# Minibinder variants against Bxeno_A0649

The target is the UPF0301 protein Bxeno_A0649. Its site consists mostly of strands and loops, with both hydrophobic and polar side chains.

Target sequence: MSKSTDRINLTNQFLIAMPNMADPTFSGTVVYLCDHSERGALGLVINRPTDIDLQALFSRIDLKLEIEPLLHVPVYFGGPVQTERGFVLHDPKDGNAYTSSMSVPGGLEMTTSKDVLEAVASGTGPERFLLTLGHAGWGAGQLEEEISKNGWLTVEADPKIVFDVPAEERLEAALALLGINLSMLSGEAGHA

Starting design, a helical minibinder of 64 residues: MNFEEIIKLTKKEQFELMEEAVKKGKKGDRDYFLLAFRAFISVEDEKMHEEMEEMLKDVIKLYN

Folding the sequences together gives this model.
């Protein structure tokens, strides 16, 4: 049995929370999957801005952000795990630009070391990035079980949705990659 | 090993997990590189986090 070669690998895909998502933490979310394997999965919610902006976050970590277009860029809720830790999703580089980076095969790069934020503050950072506090994690088999129960739709990620589409439009944009509009999912929301 | 299992480990057990994962990651097993990365991001002790970050640097170069 060649199970290891037959297993679906969802690295570099979006997870789109279905209306029957029981966990309120993930209701209405789009998640970018940094890694998915037999050992579990790691992802970042990309459509939940917090009330913290980059200026406030940088001040808390003793960095001075003076680049005006960035001052009010929101910090995002990336998921419920390690909500005191920052995770920066950005366009791929040579992989050695920052100390603690993970290249997502076929996709973006995720960096969790402070040096990427120092680079942003000095104007030498990635041109497109999204900063979260916290991340989403799944144990072995957990994501697959949630998908089998119709908790998530999946689709190959589009970096434009991560960086260029406004946060409140990202759910609809991700659904559009599947040829689905939001009304096709929200039809049951009006039954209450 | 998921993140919830890692954070329940003792400080010593977390360090031993990291050492093994880095060793196997350096031998070309990407799954152990990812385990090392997960251990690193999961650890709460500041000094241990800094030590793990240093250990991870060598493995990252192999996979990035």
């Amino acid at each position: 049995m060649s199970k290891s070669t037959d297993r679906i690998n969802l690295t570099n895909q979006f997870l789109i929370a279905m209306p029957n998502m029981a966990d309120p933490t993930f209701s209405g979310t789009v998640v970018y999957l940094c890694d998915h394997s037999e050992r579990g999965a790691l992802g970042l919610v990309i459509n939940r801005p917090t009330d913290i902006d980059l200026q406030a976050l940088f001040s808390r970590i003793d960095l001075k952000l003076e680049i005006e277009p960035l001052l009010h860029v929101p910090v995002y809720f990336g998921g419920p795990v390690q909500t005191e830790r920052g995770f920066v999703l950005h366009d791929p580089k040579d992989g050695n630009a920052y100390t603690s980076s993970m290249s997502v095969p076929g996709g973006l790069e995720m960096t969790t070391s402070k040096d990427v934020l120092e680079a942003v503050a000095s104007g030498t950072g990635p041109e497109r990035f999204l900063l979260t506090l916290g991340h989403a994690g799944w144990g072995a088999g957990q994501l697959e079980e949630e998908i089998s129960k119709n908790g998530w739709l999946t689709v190959e990620a589009d970096p434009k949705i991560v960086f260029d589409v406004p946060a409140e439009e990202r759910l609809e944009a991700a659904l559009a990659l599947l040829g689905i509009n939001l009304s096709m999912l929200s039809g049951e929301a009006g039954h209450a | 090993m998921n993140f919830e299992e890692i954070i329940k480990l003792t400080k010593k057990e977390q360090f031993e997990l990291m050492e093994e994962a880095v060793k196997k990651g350096k031998k070309g097993d990407r799954d152990y590189f990812l385990l090392a990365f997960r251990a690193f991001i999961s650890v709460e002790d500041e000094k241990m986090h800094e030590e793990m970050e240093e250990m991870l640097k060598d493995v990252i170069k192999l996979y990035n």

Every structure and effect here comes from comparing computed models, and none is measured. Mutations always refer to the binder and are made on the best design so far.

## Helix 3 and the target's strands

With F37I/I41L in place, the binder is predicted to bind worse than the starting design. Originally, binder Phe37 lies against target Ser100, Ser101, Met102 and Met110, and binder Ile41 against target Leu42, Phe87 and His135. The variant has no reliable placement. Both replacements are hydrophobic, so shape may matter, though their effects cannot be separated.

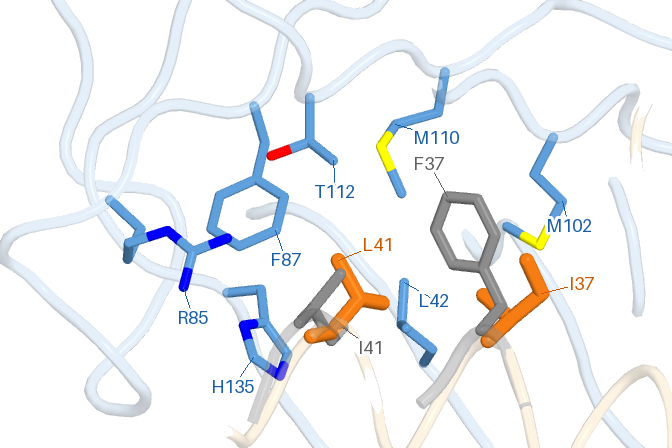
F37I/I41L overlaid on the earlier pose near target Phe87 and Met102, with old side chains gray, new ones orange and target residues blue. These views use one predicted model apiece and draw its polar contacts as dashes; the discussion ignores those that don't recur across predictions.

It would seem that I41W leaves predicted affinity lower. The model cannot settle on a pose, and the space by target Leu42, Phe87 and His135 may suit isoleucine better than a bulky indole.

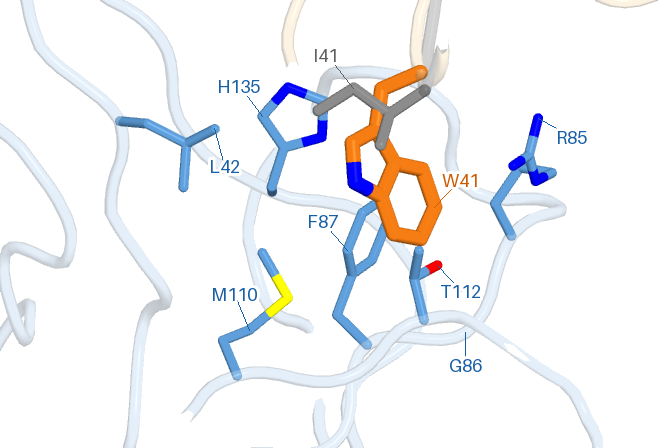
I41W on the earlier pose, beside target Leu42, Phe87 and His135.

Carrying L34R/H49Q, the binder is expected to bind worse than the starting design. Binder Leu34 originally touches target Asp35 and Met102, while binder His49, in helix 4, hydrogen-bonds to target Arg85. Arginine could in principle pair with Asp35, but no dependable pose supports that, and either mutation may be responsible.

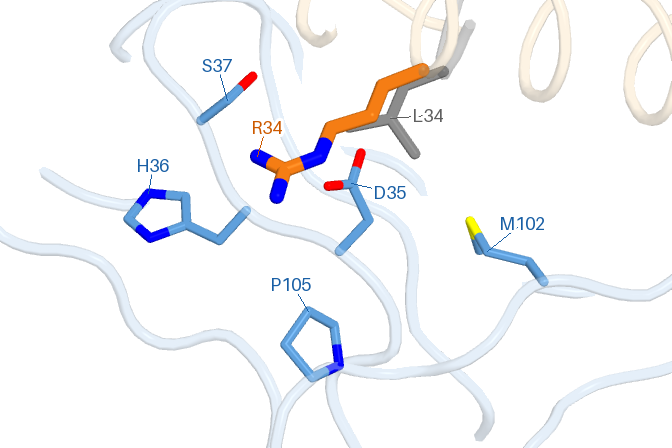
L34R near target Asp35 and Met102.

Introduce D31F/F33L and what you get is a decline in modelled binding. Binder Asp31 rests against target Arg39, whereas binder Phe33 has no steady partner. The variant's placement is uncertain, so the contacts cannot assign the loss.

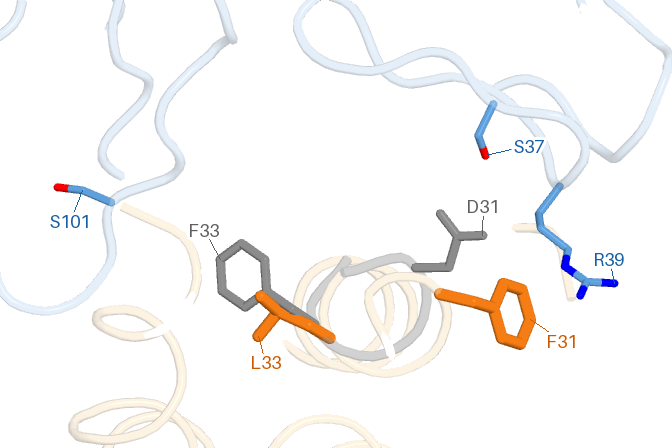
D31F/F33L with target Ser37, Arg39 and Ser101.

In a word, the prediction for F37T is worse. Small, polar threonine probably cannot cover target Met102 and Met110 as the aromatic ring does, and no convincing complex emerges.

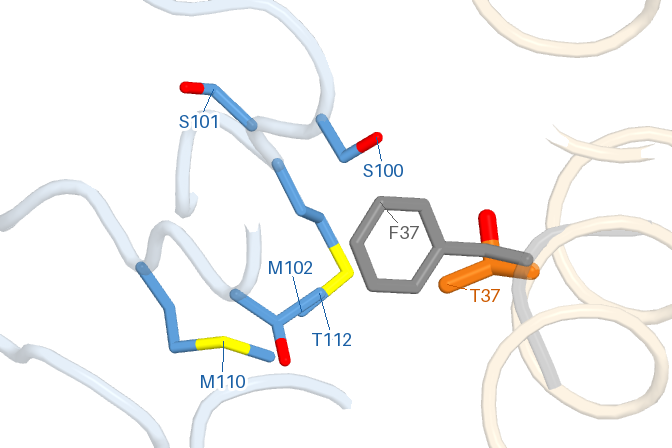
F37T on the earlier pose, beside target Met102 and Met110.

With F37V/E44Q in place, predicted binding is weaker and the pose unresolved. Binder Glu44, in a loop, only grazes target Gln82. Its mutation may contribute, but the result fits the pattern that every design with a smaller residue replacing binder Phe37 fares worse.

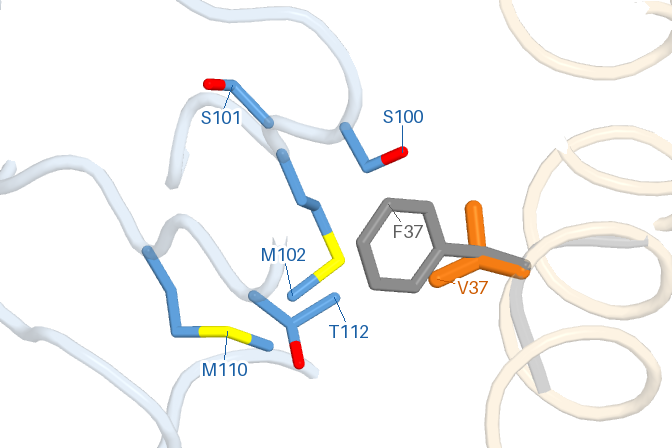
F37V on the earlier pose, near target Ser100, Met102 and Met110.

## Around target Asp35 and Arg39

D31S appears to leave predicted affinity far higher, and this becomes the best design so far. Binder Ser31 keeps the contact with target Arg39 and adds a hydrogen bond to it. A small neutral hydroxyl may fit better than a carboxylate beside target Glu38. Elsewhere, binder Phe3 gains target Gln82 and binder Phe33 gains target Met102, although binder Arg38 loses its salt bridge to target Asp35.

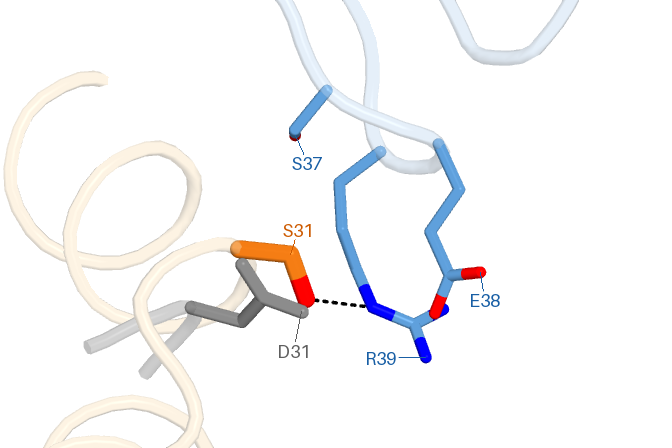
D31S with target Ser37, Glu38 and Arg39.

Carrying L34K, the binder is predicted to bind far worse than the best design so far. The leucine lies against target Asp35 and Gly40, and the lysine variant cannot be placed reliably. As with arginine, a long cationic side chain seems poorly accommodated despite the nearby acid.

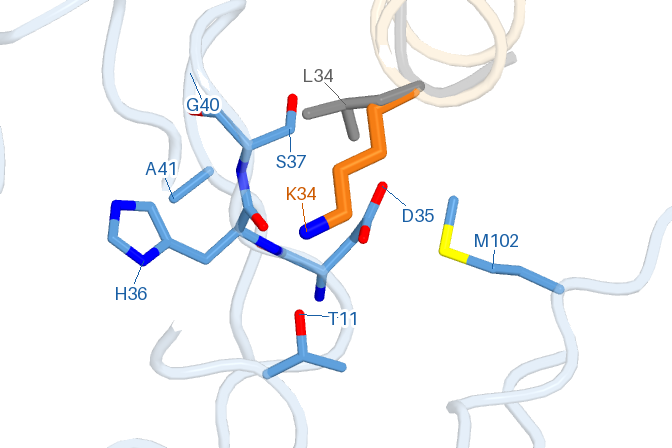
L34K on the earlier pose, near target Asp35, Gly40 and Met102.

## The ends of helix 3 and the C-terminus

Introduce S31D/I41H and the result is a steep decline in computed binding, with no trustworthy pose. The pair reverses the serine mutation and puts a polar ring where binder Ile41 meets target Phe87 and His135. The reversal could explain much of the loss, leaving histidine's share unknown.

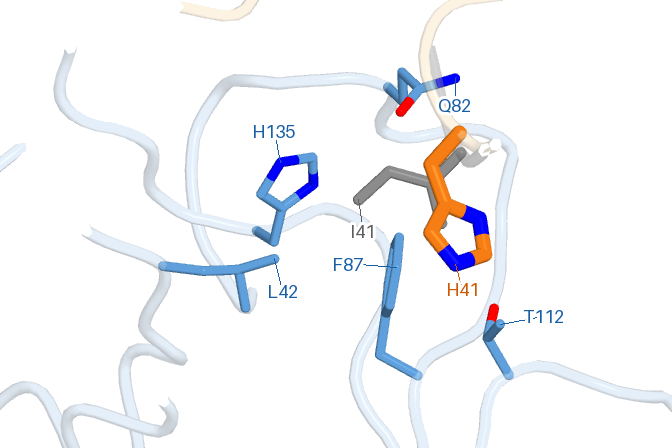
I41H on the earlier pose, beside target Gln82, Phe87 and His135.

Summed up briefly, R30K/E44K is predicted to be far worse. Binder Arg30 forms a salt bridge with target Asp35, hydrogen-bonds to the backbone of target Ser103 and touches target Pro105. Lysine may not reproduce that network. Binder Glu44 sits near target Glu84, so a charge reversal there looks favorable, but the variant has no clear pose and neither mutation is tested alone.

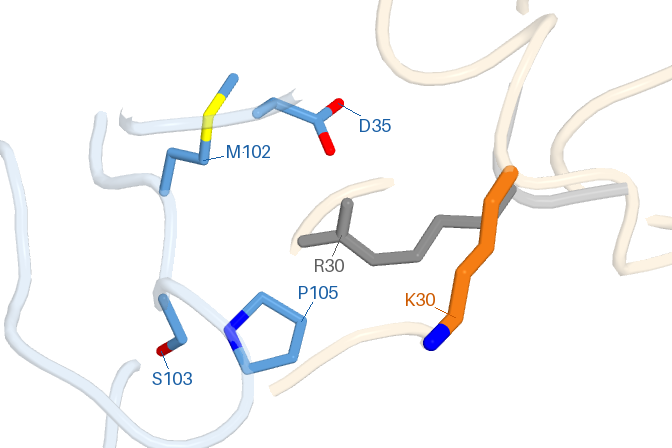
R30K on the earlier pose, with target Asp35, Ser103 and Pro105.

With N64E in place, the binder is expected to bind much worse, and its position becomes uncertain. Its terminal Asn64 hydrogen-bonds to the backbone of target Gly95, Ser101 and Ser103. Glutamate is longer, charged and lacks the amide's hydrogen-bond donor, which probably disrupts this arrangement.

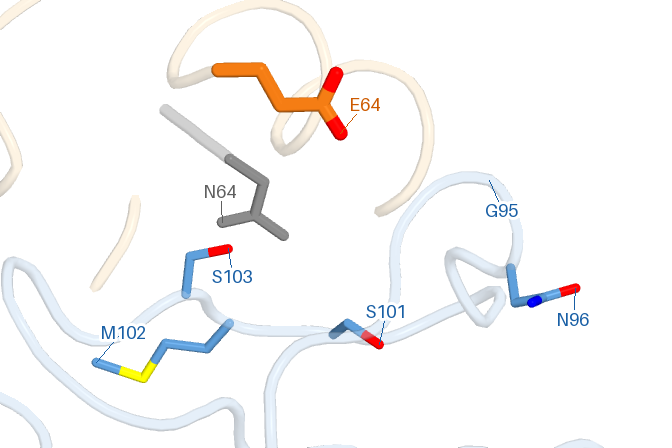
N64E near target Gly95, Ser101 and Ser103.

## Helix 1 and the central packing

It would seem that F3H leaves modelled affinity higher, and the mutation is carried forward. Binder His3, in helix 1, touches target Val81 and Gln82 just as phenylalanine does, while binder Leu34 gains target Leu42. A more polar ring may suit the glutamine, but the contacts offer little explanation.

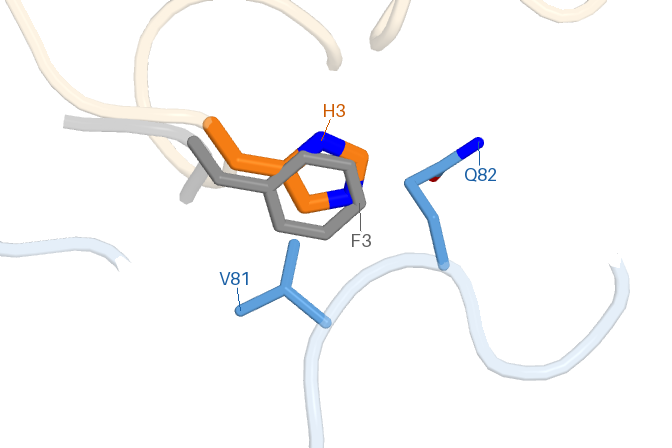
F3H beside target Val81 and Gln82.

Carrying I6F/M55K, the binder is predicted to bind like the best design so far, which stays unchanged. Binder positions 6 in helix 1 and 55 in helix 4 make no steady target contact before or after, and contacts along helix 3 shift without net benefit.

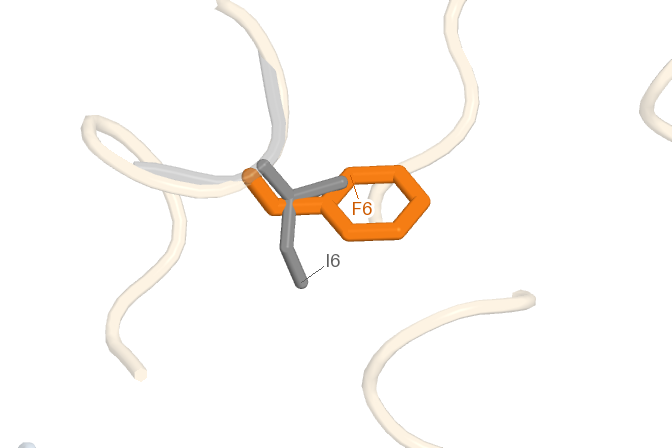
I6F, with no target residue close enough to draw.

Introduce L34G/M55K and what you get is an improvement in predicted binding, so both are kept. Binder Leu34 contacts target Asp35, Gly40 and Leu42, whereas glycine only brushes target Asp35 and Met102. Binder Arg38 now settles against Gly40 and Leu42 and hydrogen-bonds to the backbone of target Arg39 instead of Ala41. Although glycine usually destabilizes helices, here it may make room for the arginine, as long side chains would not. Binder Lys55 has no steady contact, but is not ruled out as a contributor.

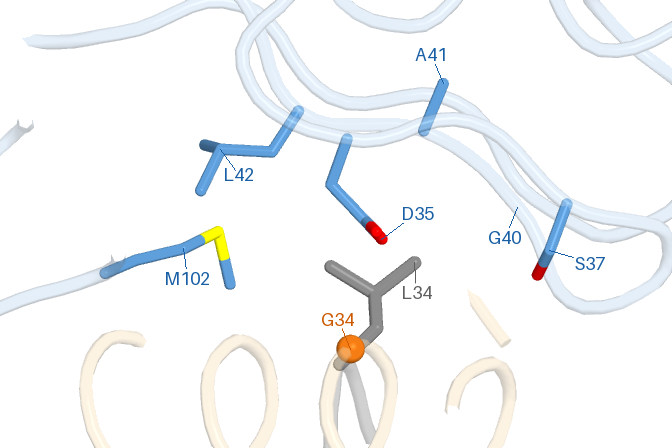
L34G with target Asp35, Gly40, Leu42 and Met102.

In a word, the computed verdict on I6F/F40L is better, and both are carried forward. Binder Phe40, in helix 3, rests on target Ser100, while leucine only skims Ser100 and target Arg85. Binder Ile41 trades target His135 for Thr112, and binder Arg38 gains target Ala41. Binder Phe6 again has no steady partner. Less bulk at position 40 may let the helix reseat, but the gain belongs to the pair.

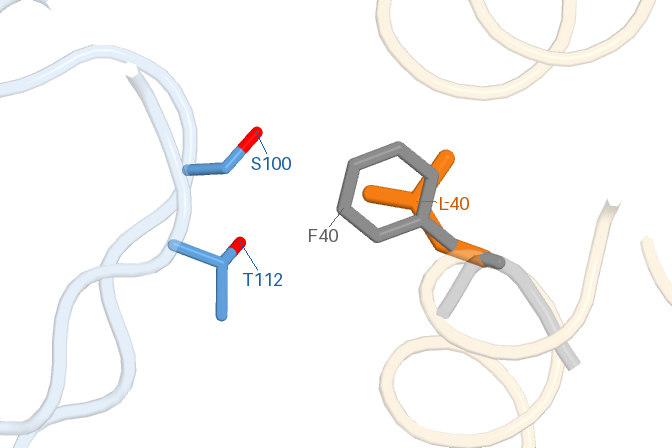
F40L near target Ser100 and Thr112.

## Helix 4 and the loop at target Thr99

With E53L/I60Y in place, modelled binding is far worse and no reliable pose remains. Binder Glu53 touches target Thr99 and makes a hydrogen bond to target Ser100 that a leucine side chain cannot. Binder Ile60 lightly contacts target Asn96, Thr99, Ser100 and Ser101, where tyrosine might be crowded. Either change could account for the loss.

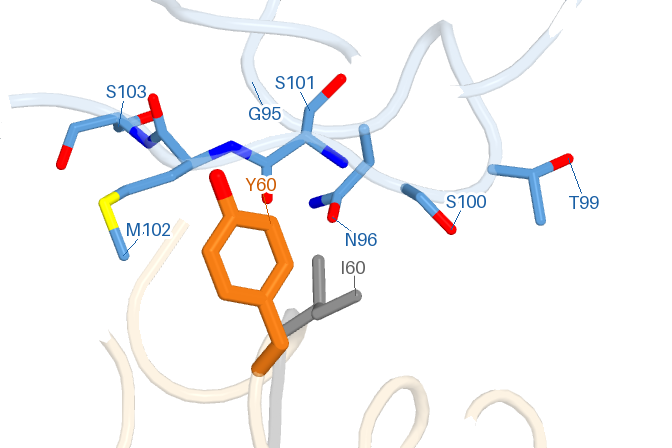
I60Y on the earlier pose, near target Asn96, Thr99 and Ser101.

I60L seems to leave predicted affinity about where it was, and is not kept. Leucine makes similarly glancing contact with target Asn96, Thr99 and Ser101, suggesting that an aliphatic side chain of equal size is tolerated.

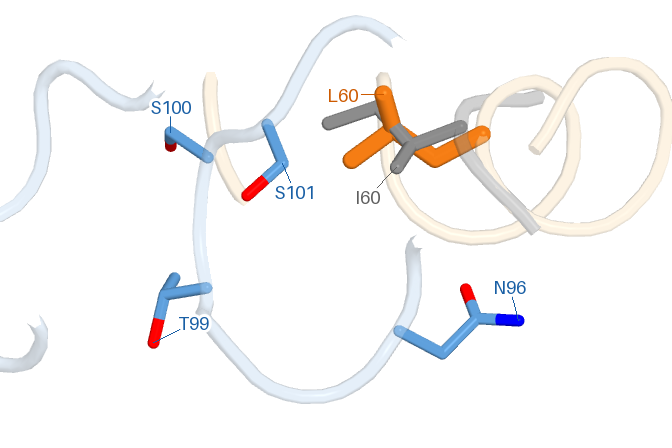
I60L with target Asn96, Thr99, Ser100 and Ser101.

## The whole interface

The best design overall carries F3H/I6F/D31S/L34G/F40L/M55K. It has a confidently modelled interface and is predicted to bind far better than the starting design.

Final sequence: MNHEEFIKLTKKEQFELMEEAVKKGKKGDRSYFGLAFRALISVEDEKMHEEMEEKLKDVIKLYN

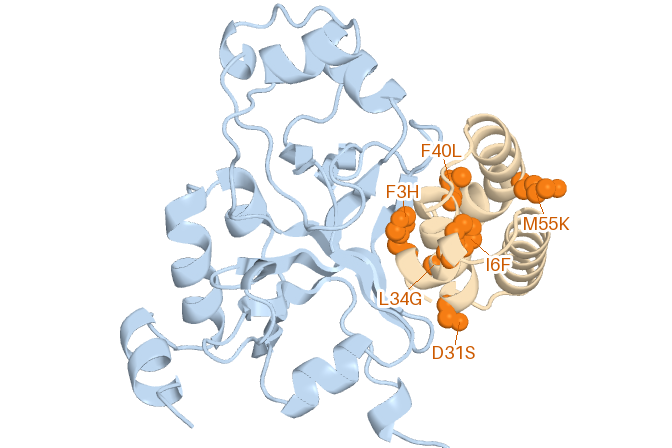
The final complex, with the target pale blue, the binder pale orange and side chains that differ from the start as orange spheres.

The predictions favor an interface built on helix 3, with aromatic Phe37 over target Met102 and Met110, and branched Ile41 against target Phe87 and Thr112. Polar contacts surround this core: binder Ser31 bonds to target Arg39, binder Arg38 to target Asp35, binder Arg30 and Asn64 to target Ser103, and binder Glu53 to target Ser100. Histidine is preferred to phenylalanine at binder position 3, and less bulk appears useful at 34 and 40, though both were reduced only alongside other mutations.

The predictions argue against shrinking binder Phe37, or placing tryptophan at 41, a long cation at 34, aspartate at 31 or glutamate at 64. They favor close fit and hydrogen bonding over simply setting an opposite charge next to a charged target residue.